Target: tubulin-specific chaperone A from Acariformes.

Target sequence: MADSRVKQLRIKTGVLKRVLKEKEVYEKEVENEKQRLNKMINEAKDEYDIRKQEEVINETLMMLPDCQKRIYNAYNDLKSLLQESEEDLQGTEDFETAKQVLSQVAV

Starting minibinder sequence: GKKELLKLLKEKIEEAREEILEEVKRIDVKDKVDEVKDVFSDRLDNLPILFDEFPDEFSEEDDEEILKLIAAVFKEVRRRIFREAKR

The predicted pose of the binder on its target:
Amino acid sequence: MADSRVKQLRIKTGVLKRVLKEKEVYEKEVENEKQRLNKMINEAKDEYDIRKQEEVINETLMMLPDCQKRIYNAYNDLKSLLQESEEDLQGTEDFETAKQVLSQVAV
Amino acid sequence: GKKELLKLLKEKIEEAREEILEEVKRIDVKDKVDEVKDVFSDRLDNLPILFDEFPDEFSEEDDEEILKLIAAVFKEVRRRIFREAKR
């Protein structure tokens, strides 16, 4: 029924939103960690501590490929549902929200 | 209300974090990397689904706070998995 498909739109939209936000969190974390590294270098911190900070940055960077794969899967899943639901659900709030979130993913 | 629901959600996320990290400590990750990943994914997937069932109860700031907590848990577990995979 339409209620079940609206719920699916809401859930799949949420999944995409969460993974997009998760990627954003990691990207911001990388930037903060890089700024910390630069400060440590400018303050002439011990070489061991600098290398440990470089490892922290690399570990956060390694999260991004997984996020991108999950974004790709969530994007295609939502896009397919939107296409299947267009005739029945176009104009509903959940359908339009899903379109907006889908459009936020890089072309 | 909203504050009570948000507190409950944060408590469930922290409980899942503790259970997953305990399991990672006890399991030889080398032989069970996929199993640990599956258990972790199932727990966190269920938490986001519960979060989505109450969409009008949370502000954008509440959503961001919860997503940061979930992301931190994902990072911590995957970091340990990557370290075991390097061996």
């Amino acid at each position: 029924m339409a209620d079940s498909r609206v719920k699916q739109l809401r859930i799949k939209t949420g999944v995409l939103k969460r993974v997009l936000k998760e990627k954003e969190v990691y990207e911001k974390e990388v930037e903060n960690e890089k700024q910390r590294l630069n400060k440590m270098i400018n303050e002439a911190k011990d070489e061991y501590d600098i290398r440990k900070q470089e490892e922290v940055i690399n570990e956060t960077l390694m999260m991004l490929p997984d996020c991108q794969k999950r974004i790709y899967n969530a994007y295609n899943d939502l896009k397919s549902l939107l296409q299947e639901s267009e005739e029945d659900l176009q104009g509903t709030e959940d359908f339009e929200t899903a379109k907006q979130v889908l459009s936020q993913v890089a072309v | 209300g909203k504050k009570e629901l948000l507190k409950l959600l944060k408590e469930k996320i922290e409980e899942a974090r503790e259970e997953i990290l305990e399991e990672v400590k006890r399991i030889d990750v080398k032989d069970k990397v996929d199993e640990v990943k599956d258990v972790f994914s199932d727990r966190l997937d269920n938490l986001p689904i519960l979060f989505d069932e109450f969409p009008d109860e949370f502000s954008e700031e509440d959503d961001e706070e919860i997503l940061k907590l979930i992301a931190a848990v994902f990072k911590e577990v995957r970091r340990r998995i990557f370290r075991e995979a390097k061996r």

All structures and binding outcomes described here are computational predictions, and none was measured in an experiment.

## Round 1

With the starting binder as the baseline, what does R83M in its third helix do?

Result: R83M is predicted to impair binding and is dropped. Methionine replaces a positive side chain with a nonpolar one, but neither version can be placed reliably on the target, so contacts cannot explain the loss.

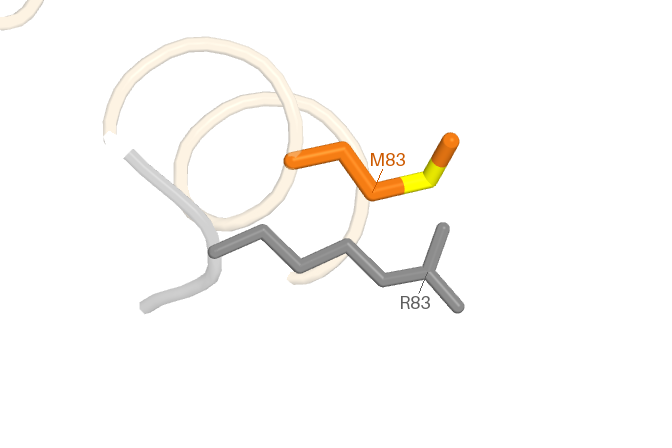
R83M, with the old binder overlaid on the new pose, the old side chain gray and the new one orange; target residues, blue in close-ups, are too distant to appear here. Each close-up shows one of several predicted models, with close polar atoms joined by dashes; the text goes by what most predictions agree on, which may be fewer bonds.

## Round 2

How does A71P+K75R, in helix 3, compare with the baseline?

Result: Predicted binding is weaker, and the baseline stays. The binding geometry is uncertain before and after. Proline lacks the backbone NH that a helix uses for hydrogen bonding and may distort helix 3, though this pair cannot separate its effect from that of the arginine.

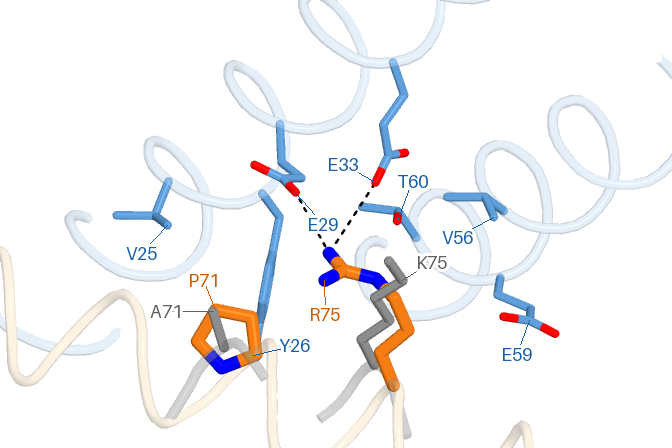
A71P+K75R, with the old binder overlaid on the new pose, near target Y26, E29, E33 and T60.

## Round 3

What happens with K75R alone?

Result: It also underperforms in silico and is set aside. Arginine keeps the positive charge but carries it on a larger, flatter group, suggesting that charge is not all that matters at binder position 75. There is no dependable model of the complex to say more.

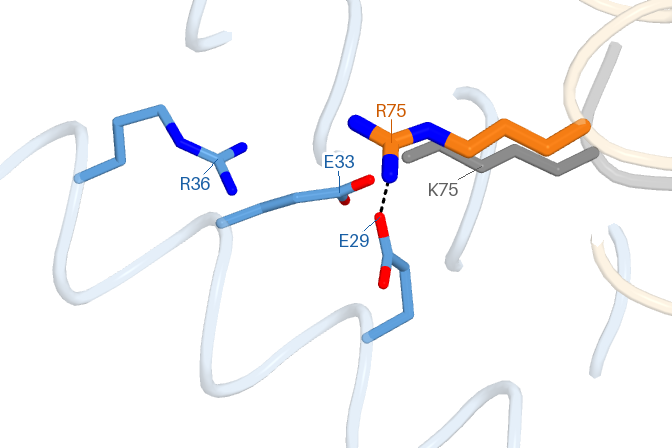
K75R, with the old binder overlaid on the new pose, near target E29, E33 and R36.

## Round 4

How does an aromatic ring fare near the end of helix 3, as R83F?

Result: Predicted binding is essentially unchanged, so the binder keeps R83. Its placement on the target is still unresolved, leaving no contacts to show why phenylalanine is tolerated where methionine is not.

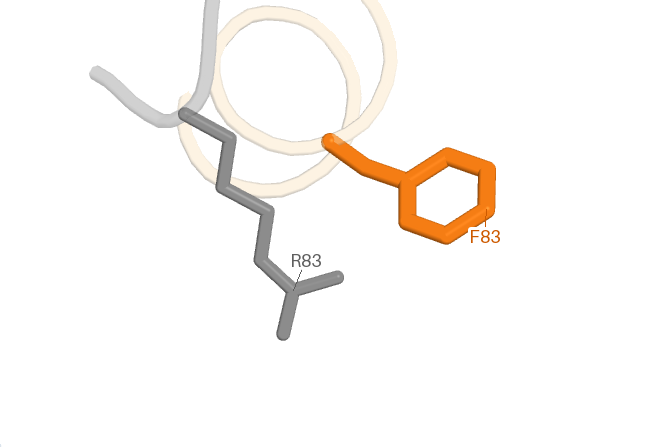
R83F, with the old binder overlaid on the new pose and no target residue near enough to draw.

## Round 5

What is the effect of K75V+R79Y in helix 3?

Result: Predicted affinity decreases, and neither substitution is kept. The pair removes positive charge and introduces valine, whose branched side chain suits helices poorly. Either could matter, but the modelled complex is too uncertain to tell.

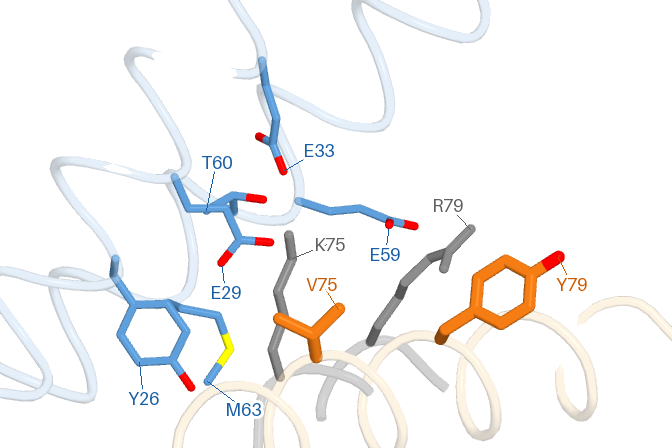
K75V+R79Y beside target Y26, E29, E33, E59, T60 and M63.

## Round 6

What follows from P55D+F74E, in a binder loop and helix 3 respectively?

Result: The pair is computed to be unfavorable, and the baseline holds. Acidic side chains replace a rigid loop proline and a hydrophobic ring. With no reliable binding geometry, the loss cannot be traced to either.

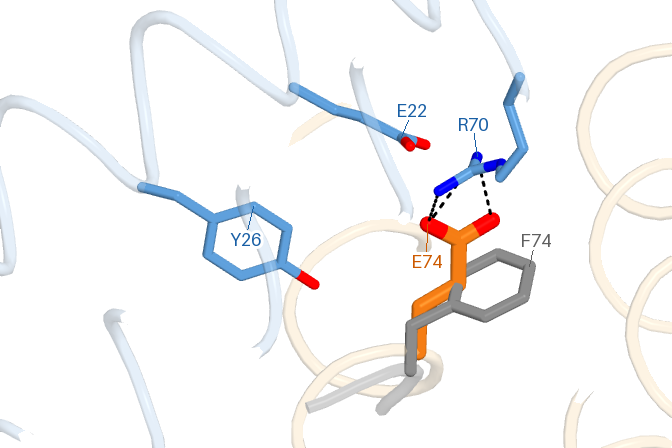
F74E beside target E22, Y26 and R70.

## Round 7

How does the binder respond to D52T+R78P, in helices 2 and 3?

Result: Predicted binding weakens, so the starting sequence remains the baseline. Each substitution removes a charge, and a proline within helix 3 plausibly disrupts its backbone. This is an inference from chemistry, as neither version settles convincingly on the target.

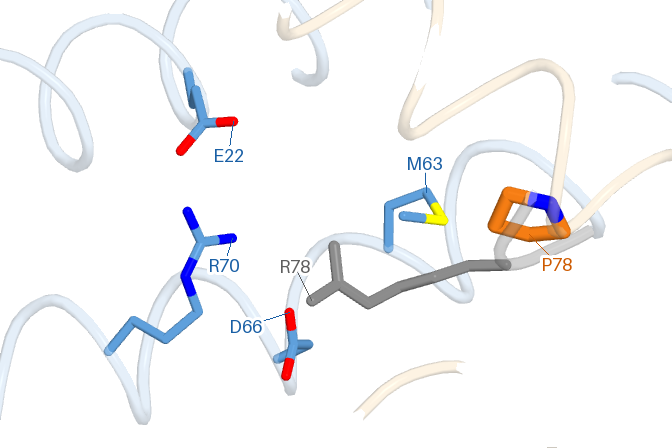
R78P beside target E22, M63, D66 and R70.

## Round 8

What does F74N, in helix 3, do on its own?

Result: Predicted affinity increases greatly, and F74N enters the baseline. The binder now takes a well-defined position on the target, with its N74 hydrogen bonded to target E22.

A small, neutral amide can donate a hydrogen bond to a carboxylate. Phenylalanine cannot, and the glutamate of round 6 would be expected to repel it. This match probably contributes to the gain, perhaps along with the removal of a bulky ring.

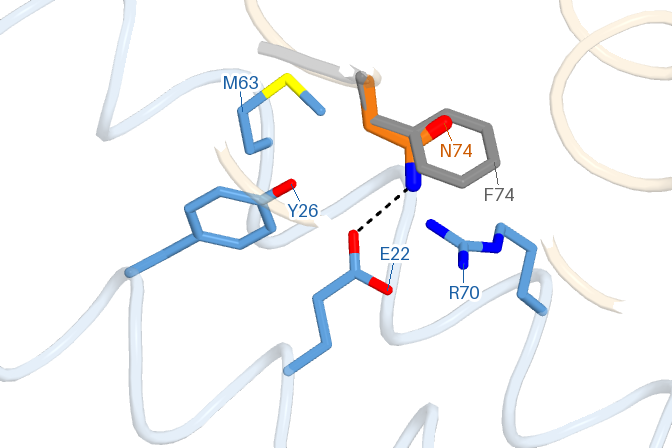
F74N beside target E22, Y26, M63 and R70.

## Round 9

On this baseline, how does D45W+R79N, in helices 2 and 3, perform?

Result: It underperforms in silico and is not retained. Binder D45 forms a salt bridge with target R70, although it lies near the like charge of target E22. W45 rests against target R18 and E22 and hydrogen bonds to the latter, but gives up the bridge. Binder N79 still touches target E59 without the salt bridge that R79 makes, and binder L67 and A71 lose their packing against E22. The new tryptophan contacts apparently do not repay these losses.

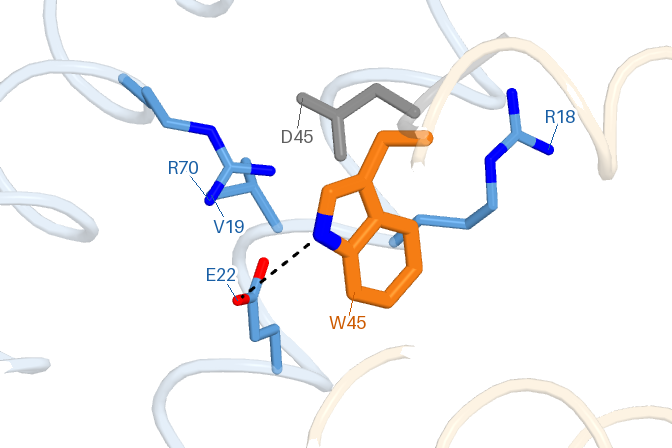
D45W beside target R18, V19, E22 and R70.

## Round 10

What comes of placing aromatic side chains on helix 2 with S41Y+P48W?

Result: The pair is predicted to improve binding, and both substitutions are carried forward. Binder S41 only grazes target R70, whereas Y41 lies against target M63, D66 and R70 and hydrogen bonds to D66. Binder W48 contacts target R18, as the proline does, while binder D52 loses contact with target R10.

Tyrosine's reach and hydroxyl offer a likely explanation, but removing proline may also steady helix 2, so neither substitution can take sole credit.

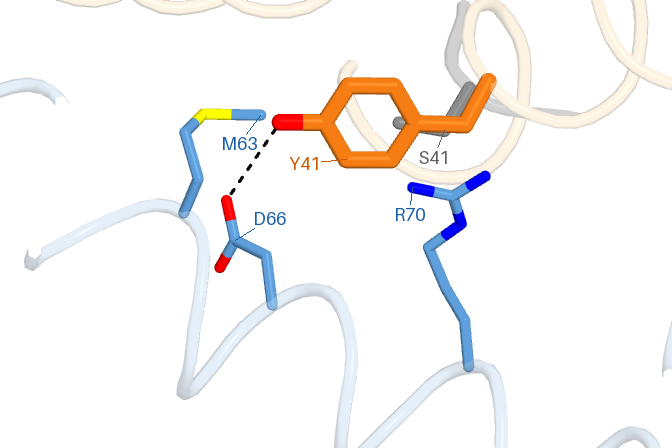
S41Y beside target M63, D66 and R70.

## Round 11

How does N74A+R79E, in helix 3, affect the prediction?

Result: Predicted binding is much weaker, and the baseline is unchanged. Binder A74 cannot make asparagine's hydrogen bond to target E22 and only brushes E22, Y26 and M63. Binder E79 puts a negative charge against target E59, turning a salt bridge into a probable repulsion. On helix 2, binder D38 loses its bridge to target K69, and Y41 loses its hold on target D66. Either substitution could be responsible.

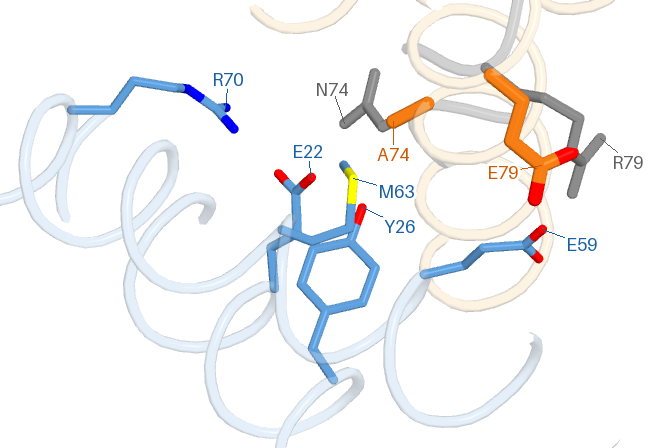
N74A+R79E beside target E22, Y26, E59, M63 and R70.

## Round 12

What about W48Y+R79H, in helices 2 and 3?

Result: Predicted affinity decreases sharply, and the pair is discarded. Binder Y48 keeps the contact with target R18. Binder H79 touches and hydrogen bonds to target E59, but histidine is mostly neutral and the salt bridge disappears. Binder D45 gains contact with target V15, while K37 and Y41 come away from target D66 and D38 loses its bridge to target K69. The lost charge pairs may matter most, though the substitutions are not tested separately.

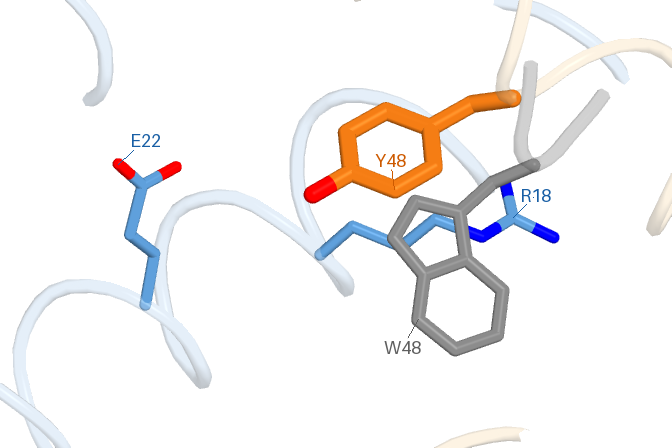
W48Y beside target R18 and E22.

## Round 13

What does the single substitution Y41Q do in helix 2?

Result: It is computed to be strongly unfavorable, so the binder keeps Y41. Glutamine still touches target R70, but lacks the ring's packing against target M63 and D66 and its hydrogen bond to D66. Neighbors suffer too: binder K37 loses its packing on D66, and binder D38 and D45 lose their salt bridges to target K69 and R70. Because only one residue changes, this suggests that tyrosine helps seat this whole stretch of helix 2.

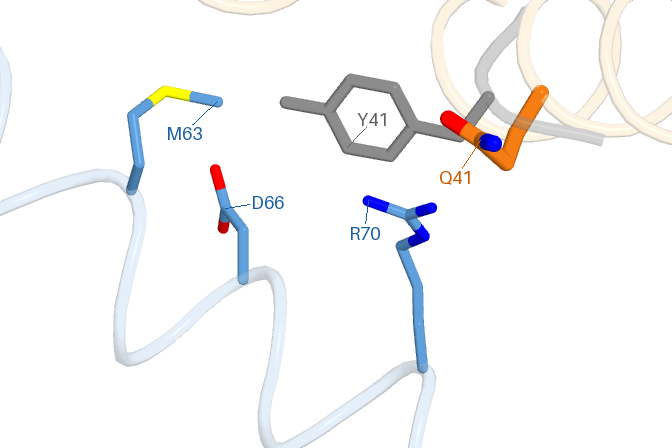
Y41Q beside target M63, D66 and R70.

## Round 14

How does D34W+N74M, in helices 2 and 3, measure up?

Result: It underperforms the baseline in silico by a wide margin and is dropped. Binder position 34 merely trades a glancing contact with target K69 for one with D66. Binder M74 skims target E22, Y26 and M63 without asparagine's hydrogen bond. The binder shifts on the target, losing the links from its K37, D38 and I49 to target D66, K69 and I11, respectively. The missing hydrogen bond is a plausible cause, although the bulky tryptophan may contribute.

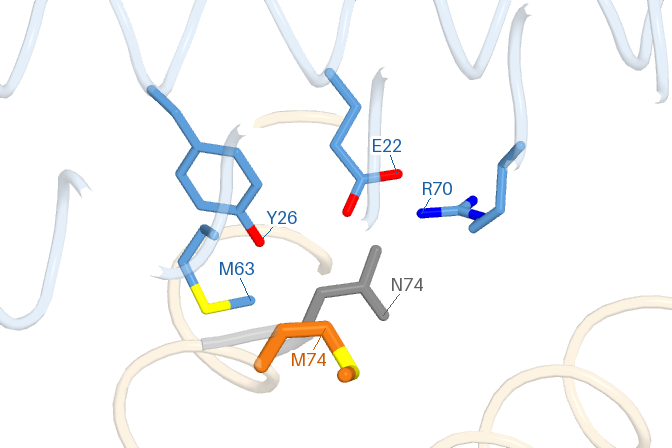
N74M beside target E22, Y26, M63 and R70.

## Round 15

What happens when helix 3 receives I70L+N74L?

Result: The pair is predicted to impair binding severely, and the baseline stands. Beforehand, binder I70 makes only faint contact with target E22, while N74 hydrogen bonds to it. Afterward, the binder can no longer be placed reliably. Leucine is close to asparagine in size but has no polar group, which fits a need for a donor at position 74, though I70L cannot be excluded.

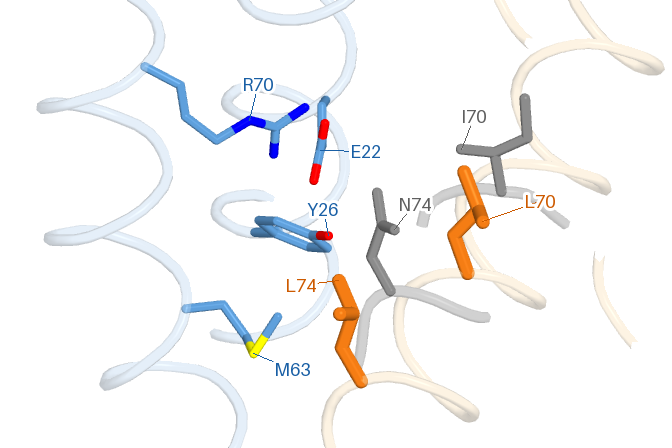
I70L+N74L beside target E22, Y26, M63 and R70.

## Round 16

What is the outcome of D34E+K75Q, in helices 2 and 3?

Result: Predicted binding is far weaker, and neither substitution is kept. Binder K75 lies along target Y26, T60 and M63, hydrogen bonds to T60, and forms salt bridges with target E29 and E33. Q75 still touches Y26 and M63 and hydrogen bonds to E29, but has no charge to offer this acidic patch.

Binder E34 lacks even the light touch of D34 on target K69. Binder F82 gains contact with target M62, but the D38 and D45 salt bridges vanish, as does the contact of L67 with target V25. Losing the lysine seems the likelier cause, without being isolated.

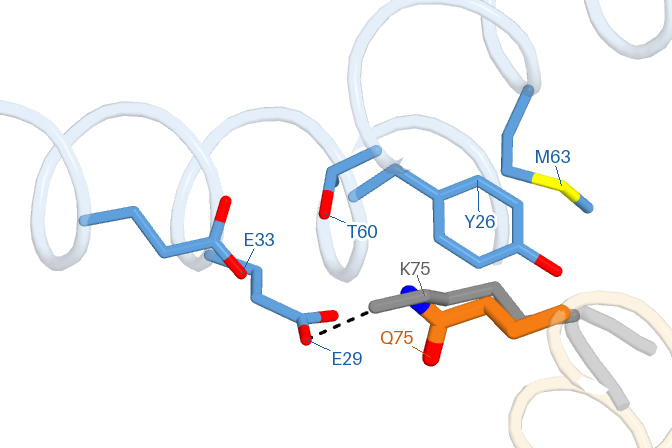
K75Q beside target Y26, E29, E33, T60 and M63.

## Round 17

How does W48A+F51M, in helix 2, compare with the baseline?

Result: It outperforms the baseline in silico and replaces it. Binder A48 still sits against target R18, so that contact needs no large ring. Binder M51 just reaches R18, whereas F51 has no consistent target contact. Binder D52 gains packing against target I11, and binder L67 exchanges target V25 for R18. Less bulky, helix-friendly side chains may let the helices settle better, but the contribution of each is unknown.

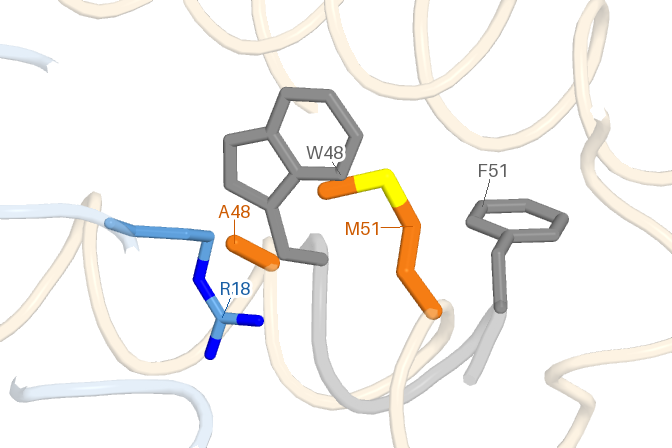
W48A+F51M beside target R18.

## Round 18

What does Y41H+D52P do in helix 2?

Result: Predicted affinity decreases steeply, and the pair is not adopted. Like glutamine before it, binder H41 keeps only the contact with target R70, giving up M63 and D66. Binder D52 touches target I11 and forms a salt bridge with target R18, whereas P52 makes no lasting contact and may distort the end of the helix. Both substitutions could contribute.

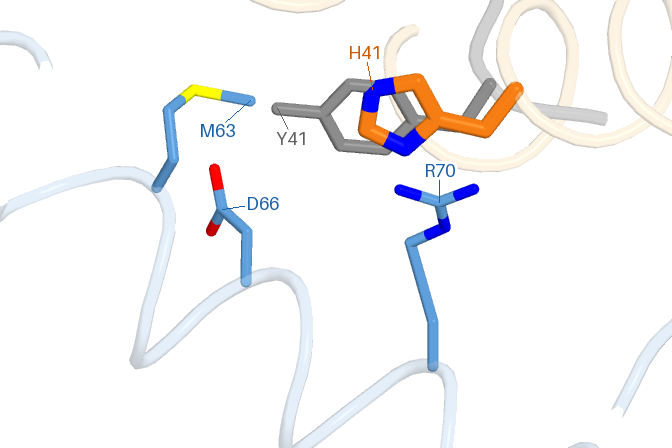
Y41H beside target M63, D66 and R70.

## What the predictions favor

The best design overall is that of round 17, with far stronger predicted binding than the start and a confidently modelled interface. It differs from the start by S41Y+P48A+F51M+F74N.

Final sequence: GKKELLKLLKEKIEEAREEILEEVKRIDVKDKVDEVKDVFYDRLDNLAILMDEFPDEFSEEDDEEILKLIAAVNKEVRRRIFREAKR

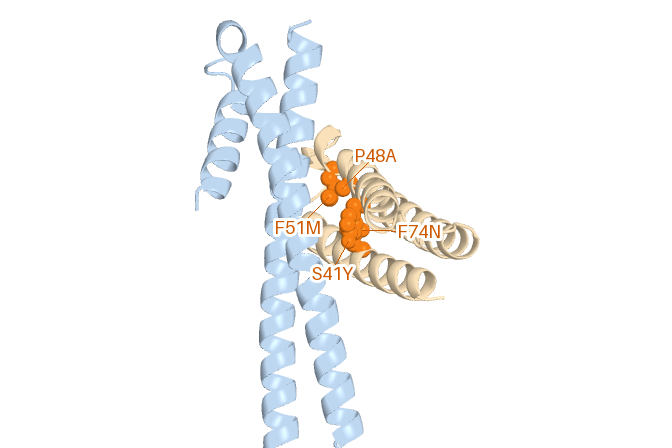
The final complex, with the target pale blue, the binder pale orange and the side chains that differ from the start as orange spheres.

The predictions favor a binder whose helices 2 and 3 match the target's charged surface. The clearest evidence, from single substitutions, supports asparagine at binder position 74, donating a hydrogen bond to target E22, and tyrosine at 41, spanning target M63, D66 and R70.

On helix 3, the models favor positive side chains: K75 for target E29 and E33, R78 for D66, and R79 for E59. On helix 2, binder K37 pairs with target D66, while acidic D38, D45 and D52 meet target K69, R70 and R18. Packing comes from binder A48 on target R18, I49 on target I11, L67 on target R18, K21 and E22, and A71 on target E22 and Y26, with a backbone hydrogen bond to Y26. These preferences rest mainly on modelled contacts and paired substitutions, so they are less certain.

The predictions argue against nonpolar or acidic residues at binder position 74, shorter side chains at 41, replacing K75 even with arginine, removing the positive charge at 79, and putting proline into the interface helices. At position 48, a side chain as small as alanine appears to be enough.